The target is the Halobacterial output domain-containing protein from Pseudoalteromonas.

Target sequence: MEVRFEKTSIITLESLREPVLSEVSDALYALQAAPNIEALVSVLGDDVELVDDMHFNIAIKLNYQHVAACLKVELKNNEEVIVTLNSYD

Starting binder: MSKKKKLSAEEELRLLMEDFDEMLDAWLKGEEILPGPKHYPGMVYSRKFLKLYIKKLKKRAKTKKAKKLLKEFEKKVKEYIKSLDEEMNQ

Predicted structure:
């Protein structure tokens, strides 16, 4: 899917440290590579939370339990998404 | 015809600049922005990434054209970093 950040997300991205930065980069790769939400869920499993027809979240987990960040995804259409990146440091 | 052919430094710089120009224009207008280069999925526009890529390209840019493109890219990156620092220091 074609991915764009809401402007504040790039500021949040700049503040991230490893390993969270690498985990966010990997999640963005999966989102970019996926042709649709179904393909994304097949790759990321339970890290994807479906909110409604136009919105889903990708949890950025450390140690399988600690959610350090979240990608909040808005579907603009079948191929384009706008992402808001939240950090929970 | 190859999906995995290695690009020259000039070709890579043109793709990076195309993607970066789109991101920079949107950033300055306050619009939604590319999180990283479209031609390098999984990499993001952080200060760390940009510095690494410039260093990598300096070693590879051997032609006059590639060196000129690299200087242009460095100038655009500096403009972005300055704007980013100003926004973060509010």
């Amino acid at each position: 899917m074609e991915v764009r950040f809401e402007k504040t997300s790039i500021i949040t991205l700049e503040s991230l440290r490893e390993p969270v930065l690498s985990e966010v980069s990997d999640a963005l790769y999966a989102l970019q590579a996926a042709p649709n939400i179904e393909a994304l869920v097949s790759v990321l499993g339970d890290d994807v939370e479906l909110v409604d027809d136009m919105h889903f979240n990708i949890a950025i987990k450390l140690n399988y339990q600690h959610v350090a960040a979240c990608l909040k995804v808005e579907l603009k259409n079948n191929e384009e998404v706008i992402v808001t990146l939240n950090s929970y440091d | 015809m190859s999906k995995k052919k290695k690009l020259s430094a000039e070709e890579e710089l043109r793709l990076l600049m195309e993607d970066f120009d789109e991101m920079l224009d949107a950033w300055l207008k306050g619009e939604e922005i590319l999180p990283g280069p479209k031609h390098y999925p999984g990499m993001v526009y952080s200060r760390k990434f940009l510095k690494l890529y410039i260093k990598k390209l300096k070693k590879r840019a051997k032609t006059k054209k590639a060196k000129k493109l690299l200087k242009e890219f460095e100038k655009k990156v500096k403009e972005y970093i300055k704007s980013l620092d100003e926004e973060m220091n509010q």

Every structure and outcome here is a model's prediction, plausible but untested by experiment.

## Mutant 1

We begin with three binder edits: G to Q at position 30, P to I at 35 and L to K at 84. G30 grazes target K7, P35 rests on target V3 and F5, and L84 lies against target E14.

The predicted effect is strongly negative. The model cannot place the binder reliably, so we cannot single out a cause, and we keep the starting design.

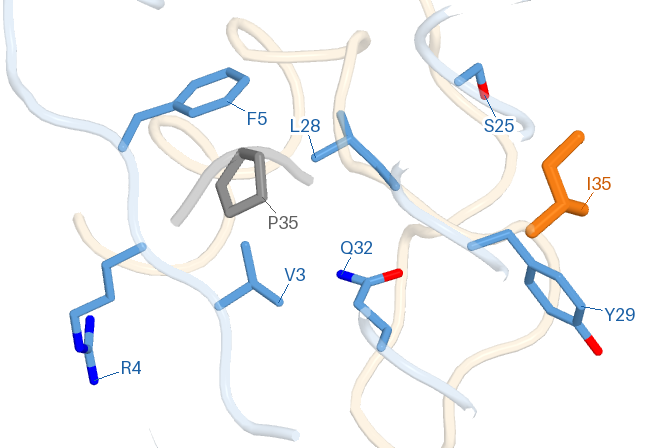
P to I at position 35 near target V3 and F5, overlaid on the earlier pose, with the old side chain gray, the new orange and target residues blue. These views use one predicted model apiece and draw its polar contacts as dashes; the discussion ignores those that don't recur across predictions.

## Mutant 2

Next come E to R at position 32, L to F at 34 and M to Y at 43. E32 lies against target R4, F5 and I82, L34 brushes target V3 and R4, and M43 has no steady partner.

This is predicted to strengthen binding, and it becomes the current lead. R32 forms a salt bridge with target E6 and a backbone hydrogen bond with K7. F34 pairs backbones with target F5 and touches K7 and I10. Better pairing along the target's strand probably outweighs losses such as binder E22's bridge to target R4.

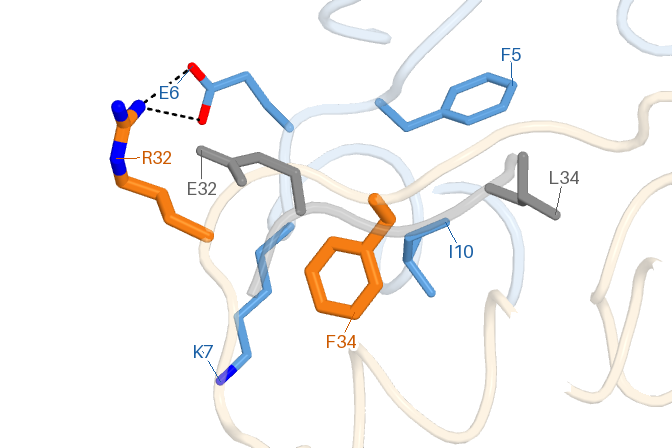
E to R at position 32 and L to F at 34, overlaid on the new pose beside target F5, E6, K7 and I10.

## Mutant 3

Now we try P to Y at position 37, K to S at 38 and S to V at 46. P37's backbone hydrogen-bonds to target Q32, which K38 skims, while S46 grazes target L13, E14 and L21.

Predicted binding diminishes sharply. No dependable pose emerges to show why.

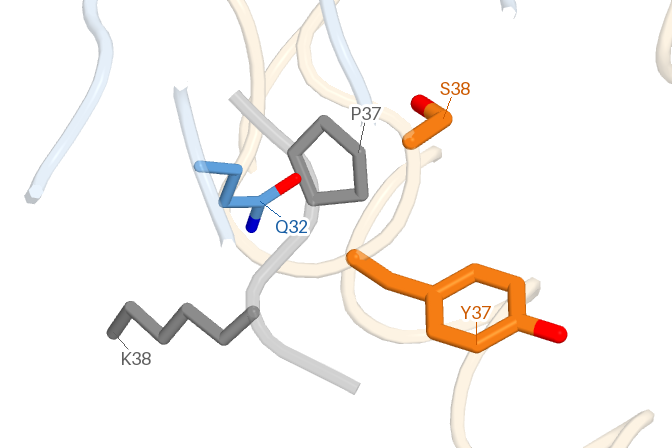
P to Y at position 37 and K to S at 38, overlaid on the earlier pose near target Q32.

## Mutant 4

Take I to V at position 33, R to I at 47 and Y to L at 80. I33 touches target R4, E6 and I82, R47 forms a salt bridge with target E14, and Y80 brushes target I10.

The combination is computed to be highly unfavorable. V33 no longer reaches target E6, and L80 has no steady contact. I47 keeps a backbone hydrogen bond to target E14 but cannot pair with its charge, a likely cost.

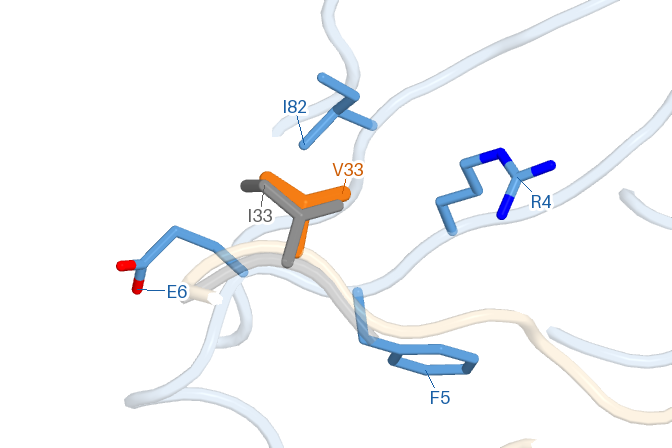
I to V at position 33, beside target R4, E6 and I82.

## Mutant 5

Here we have P to F at position 41, R to K at 47 and M to E at 88. P41 rests on target Y29, while R47 and M88 both meet target E14.

The mutant is predicted to weaken binding. F41 makes only glancing contact, K47 loses the salt bridge despite its positive charge, and E88 brings an acid near target E14, probably repelling it.

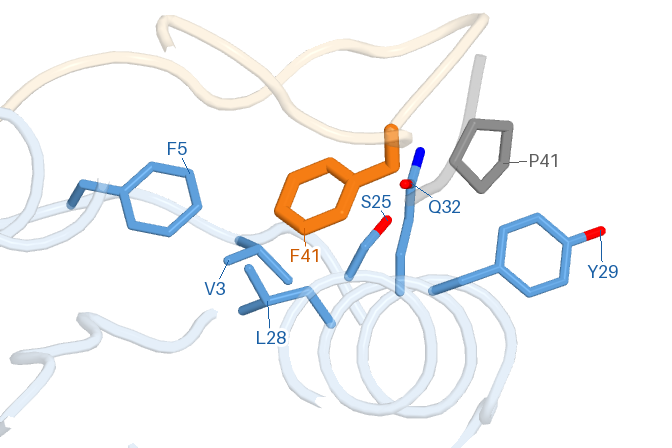
P to F at position 41, near target S25 and Y29.

## Mutant 6

Consider D to E at position 25, I to Q at 33 and G to A at 36. D25 has no steady partner, I33 touches target R4, E6 and I82, and G36 pairs backbones with target V3.

These edits are predicted to boost binding, giving us a new lead. Q33 hydrogen-bonds to target R4 and E6 while still touching I82. A36 keeps its backbone bond and nestles against target V3 and F5, and binder E31 gains a salt bridge with target R4. Plausibly, glutamine suits its charged neighbors while alanine's methyl suits its nonpolar ones.

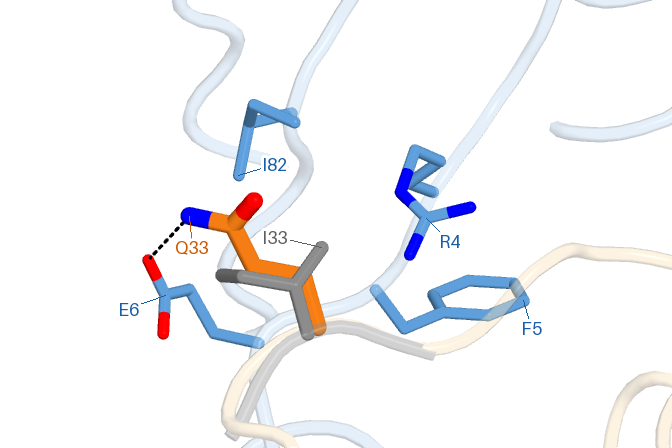
I to Q at position 33, beside target R4, E6 and I82.

## Mutant 7

We turn to R to V at position 32, K to E at 48 and E to D at 87. R32 pairs backbones with target K7, K48 lies on target L21, and E87 both leans on and forms a salt bridge with target K7.

The predicted effect is negative. The backbone bond and bridge survive, but the shorter D87 loses its close packing and E48 hardly reaches target L21, which may explain the decline.

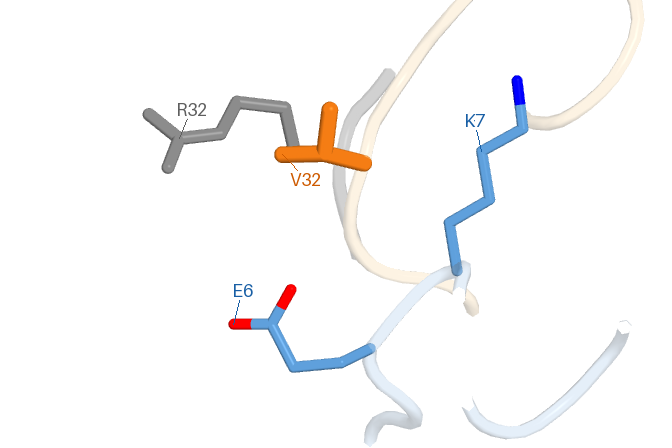
R to V at position 32, near target E6 and K7.

## Mutant 8

The edits are M to H at position 1, R to Y at 32 and Y to W at 45. M1 has no steady contact, R32 pairs backbones with target K7, and Y45 skims target E14.

Binding is predicted to weaken greatly. Y32 lies on target R4, E6 and I82, while binder Q33 trades its bonds to target R4 and E6 for one to F5. Binder E31's bridge disappears too. The strand seems to have slipped out of its favored alignment.

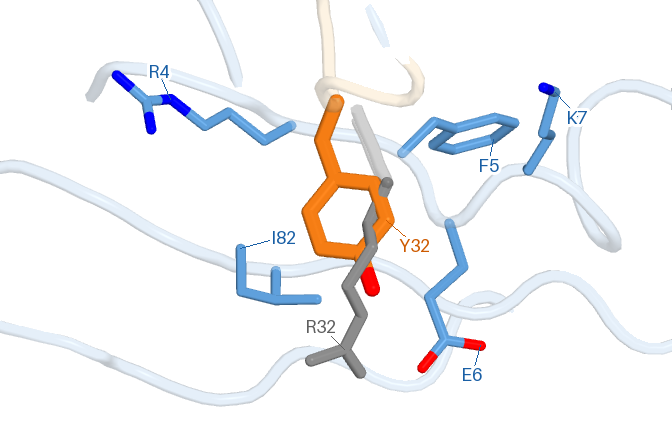
R to Y at position 32, overlaid on the new pose beside target R4, E6 and I82.

## Mutant 9

Now take Q to T at position 33, F to Y at 34 and P to F at 41. Q33 hydrogen-bonds to target R4 and E6, F34 meets target F5 and K7, and P41 rests on target Y29 and Q32.

This set is computed to be unfavorable. Y34 adds contact with target I10, but T33 lets go of target E6, and F41 finds no steady partner. Perhaps compact proline fits this loop better than phenylalanine.

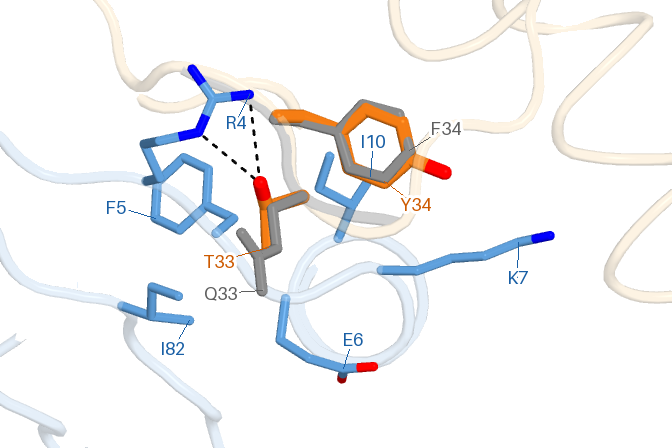
Q to T at position 33 and F to Y at 34, along target R4, F5, E6 and I10.

## Mutant 10

Next are E to R at position 31, F to Y at 34 and P to A at 37. E31 bridges to target R4, F34 meets target F5 and K7, and P37's backbone bonds to target Q32.

Predicted binding falls steeply, with no trustworthy pose. Repulsion between binder R31 and target R4 is one possibility.

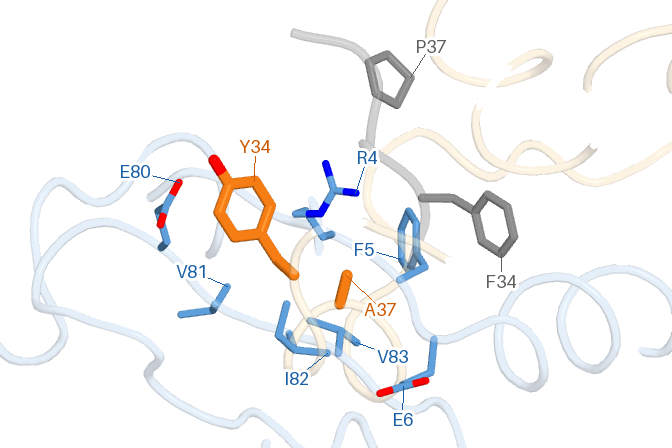
F to Y at position 34 and P to A at 37, overlaid on the earlier pose with target R4, F5 and I82.

## Mutant 11

We try A to L at position 36, S to P at 46 and L to N at 84. A36 sits against target V3 and F5, S46 against target L13, and L84 against target E14.

The result is computed to be very unfavorable. L36 reaches further, to target L28 and Q32, and P46 still touches target L13, but N84 leaves target E14. That loss may matter, though the contacts hardly explain so large a drop.

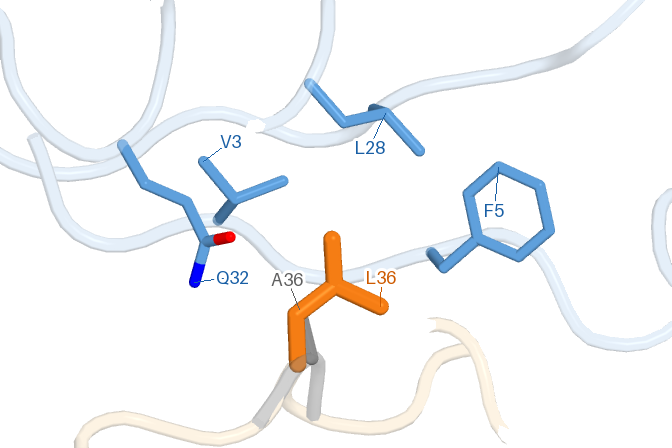
A to L at position 36, among target V3, F5, L28 and Q32.

## Mutant 12

In the binder's third helix, we make Y to H at position 80, L to N at 84 and E to R at 87. Y80 brushes target I10, L84 lies on target E14, and E87 bridges to target K7.

Together they are predicted to diminish binding severely. H80 and N84 both hydrogen-bond to target E14, but binder R47's backbone bond and M88's contact there vanish. R87 also faces target K7, probably turning attraction into repulsion.

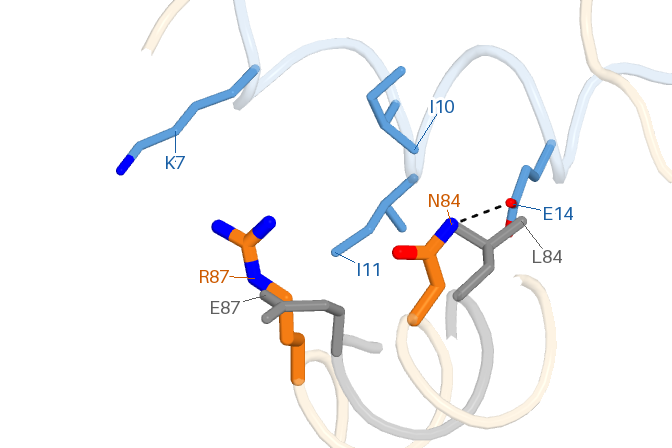
L to N at position 84 and E to R at 87, facing target K7 and E14.

## Mutant 13

Consider F to Y at position 34, A to F at 36 and P to F at 41. F34 meets target F5 and K7, A36 touches target V3 and F5, and P41 rests on target Y29 and Q32.

The predicted effect is large and negative. F36 spreads onto target L28, Y29 and Q32, while F41 only skims Y29. Binder E31 loses its bridge, and G42 its bond to target Q32. As with leucine, bulk at 36 may crowd the neighboring loop.

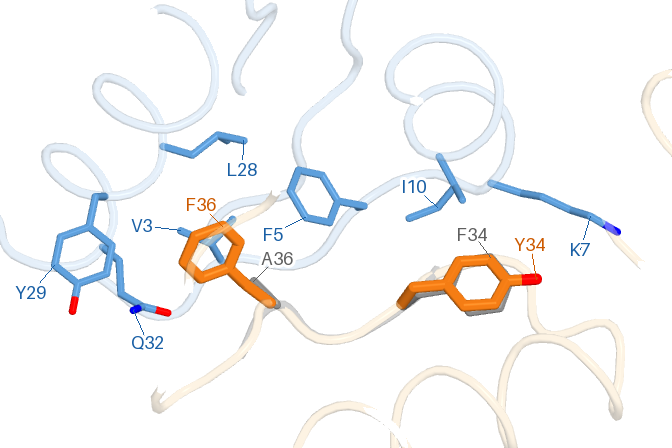
A to F at position 36 and F to Y at 34, near target V3, F5, I10 and Y29.

## Mutant 14

Here come S to R at position 46, K to V at 48 and E to K at 87. The original residues touch target L13, L21 and K7, respectively.

Binding is predicted to be much weaker, and the binder's placement is uncertain. Reversing the charge opposite target K7 is again a suspect.

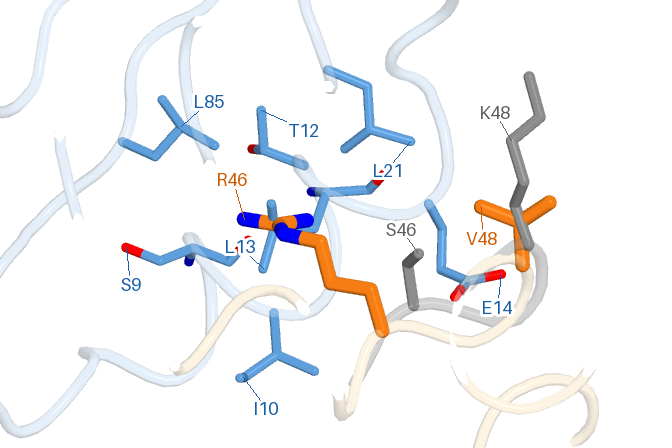
S to R at position 46 and K to V at 48, overlaid on the earlier pose near target L13, E14 and L21.

## Mutant 15

We now make F to E at position 34, P to E at 35 and L to N at 84. F34 meets target F5 and K7, P35 grazes target V3 and R4, and L84 lies on target E14.

This is computed to be strongly unfavorable, leaving no reliable pose. Acids may sit poorly beside the target's nonpolar V3 and F5.

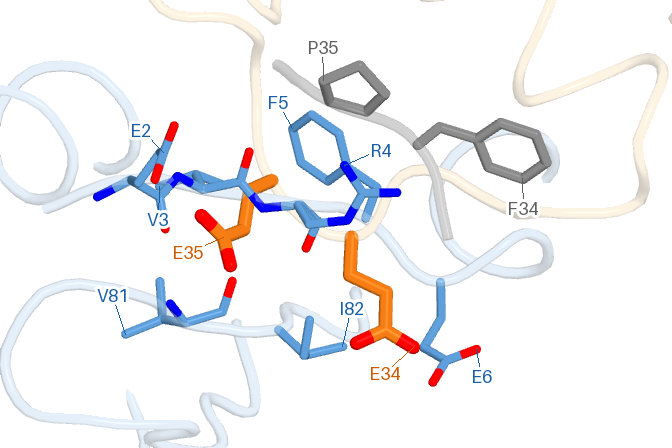
F to E at position 34 and P to E at 35, overlaid on the earlier pose along target V3, R4 and F5.

## Mutant 16

Take E to K at position 22, P to G at 35 and K to L at 75. Only P35 touches the target, lightly, at V3 and R4.

The edits are predicted to weaken binding drastically. Their own contacts are unchanged, yet binder E31 releases target R4 and binder M88 releases target I11. The cause looks indirect, perhaps glycine loosening the strand.

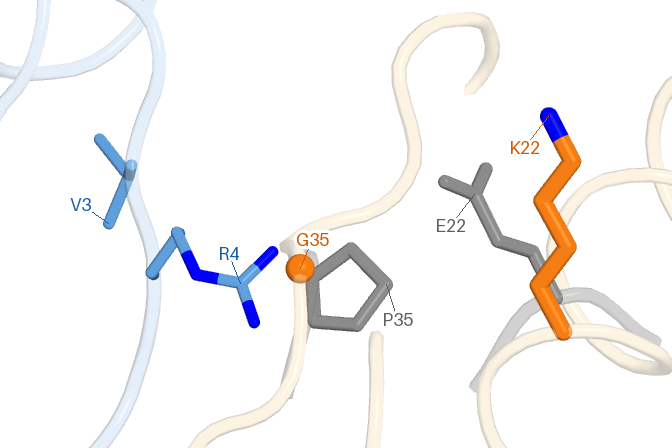
P to G at position 35 and E to K at 22, with target V3 and R4.

## Mutant 17

Next we have R to P at position 32, P to Y at 37 and L to K at 84. R32 and P37 make backbone bonds to target K7 and Q32, respectively, and L84 touches target E14.

The predicted effect is heavily negative, and no clear pose forms. Proline lacks a backbone hydrogen to donate, so it could disrupt pairing at 32.

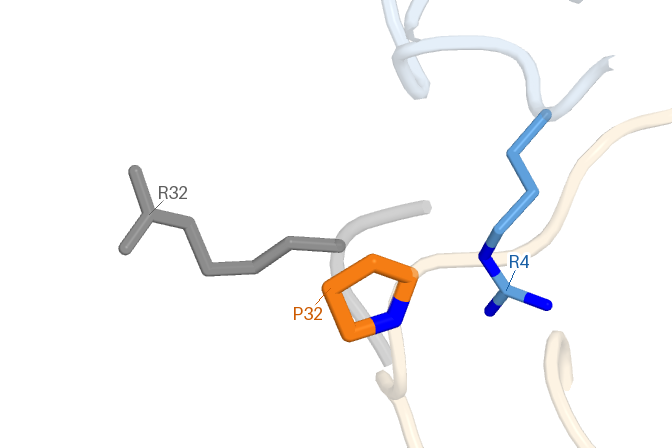
R to P at position 32, overlaid on the earlier pose near target R4.

## Mutant 18

Consider F to V at position 34, P to G at 37 and S to N at 46. F34 meets target F5 and K7, P37's backbone bonds to target Q32, and S46 touches target L13.

This mutant is predicted to boost binding and takes the lead. The pose shifts. V34 keeps the backbone bond to target F5 and settles on I10, while binder K38 takes over the bond to target Q32. N46 touches target L21 and hydrogen-bonds to the backbone of L13, E14 and L16, plausibly capping the end of that helix.

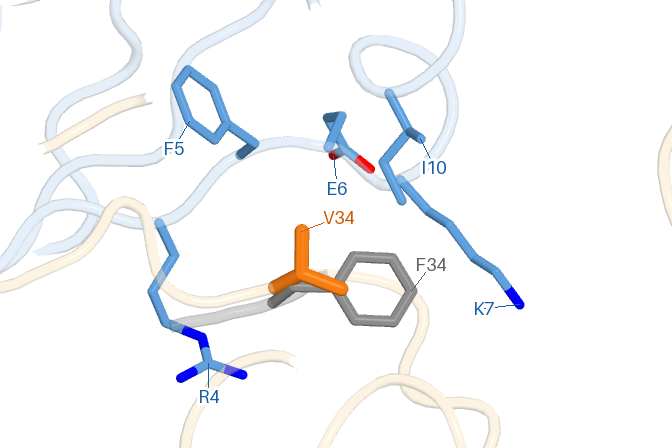
F to V at position 34, beside target F5, K7 and I10.

## What this target wants

The best design combines the edits of mutants 2, 6 and 18. It has a confidently modeled interface and is predicted to bind far better than the start.

Final binder: MSKKKKLSAEEELRLLMEDFDEMLEAWLKGERQVPAGKHYPGYVYNRKFLKLYIKKLKKRAKTKKAKKLLKEFEKKVKEYIKSLDEEMNQ

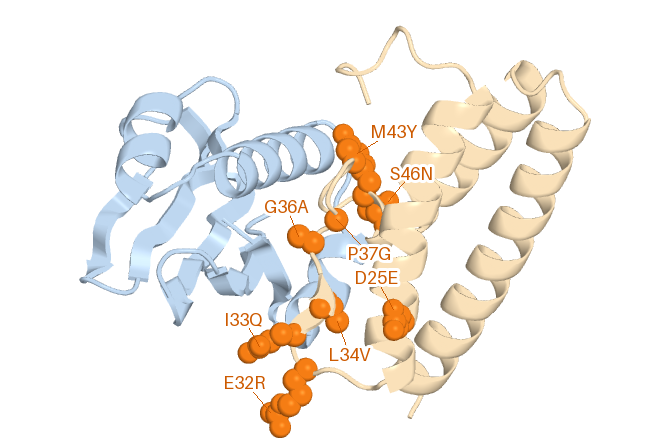
The final complex, with the target pale blue, the binder pale orange and side chains changed from the start as orange spheres.

Because edits always came together, individual preferences are inferences. The predictions favor binder positions 32 to 36 pairing backbones with target V3 to K7, with polar Q33, nonpolar V34, proline at 35 and small A36. They favor compact P41 against target L28 and Y29, and asparagine at 46 for the target's backbone at L13, E14 and L16. Binder W27, Y43 and Y45 supply aromatic contact, while nonpolar L84 and M88 rest on target E14 and I11.

They also favor complementary charges: binder E31, E87, R47 and K3 opposite target R4, K7, E14 and D26, respectively. They disfavor reversed charges at 31 or 87, proline at 32, bulky residues at 36, 37 or 41, and polar replacements at 84.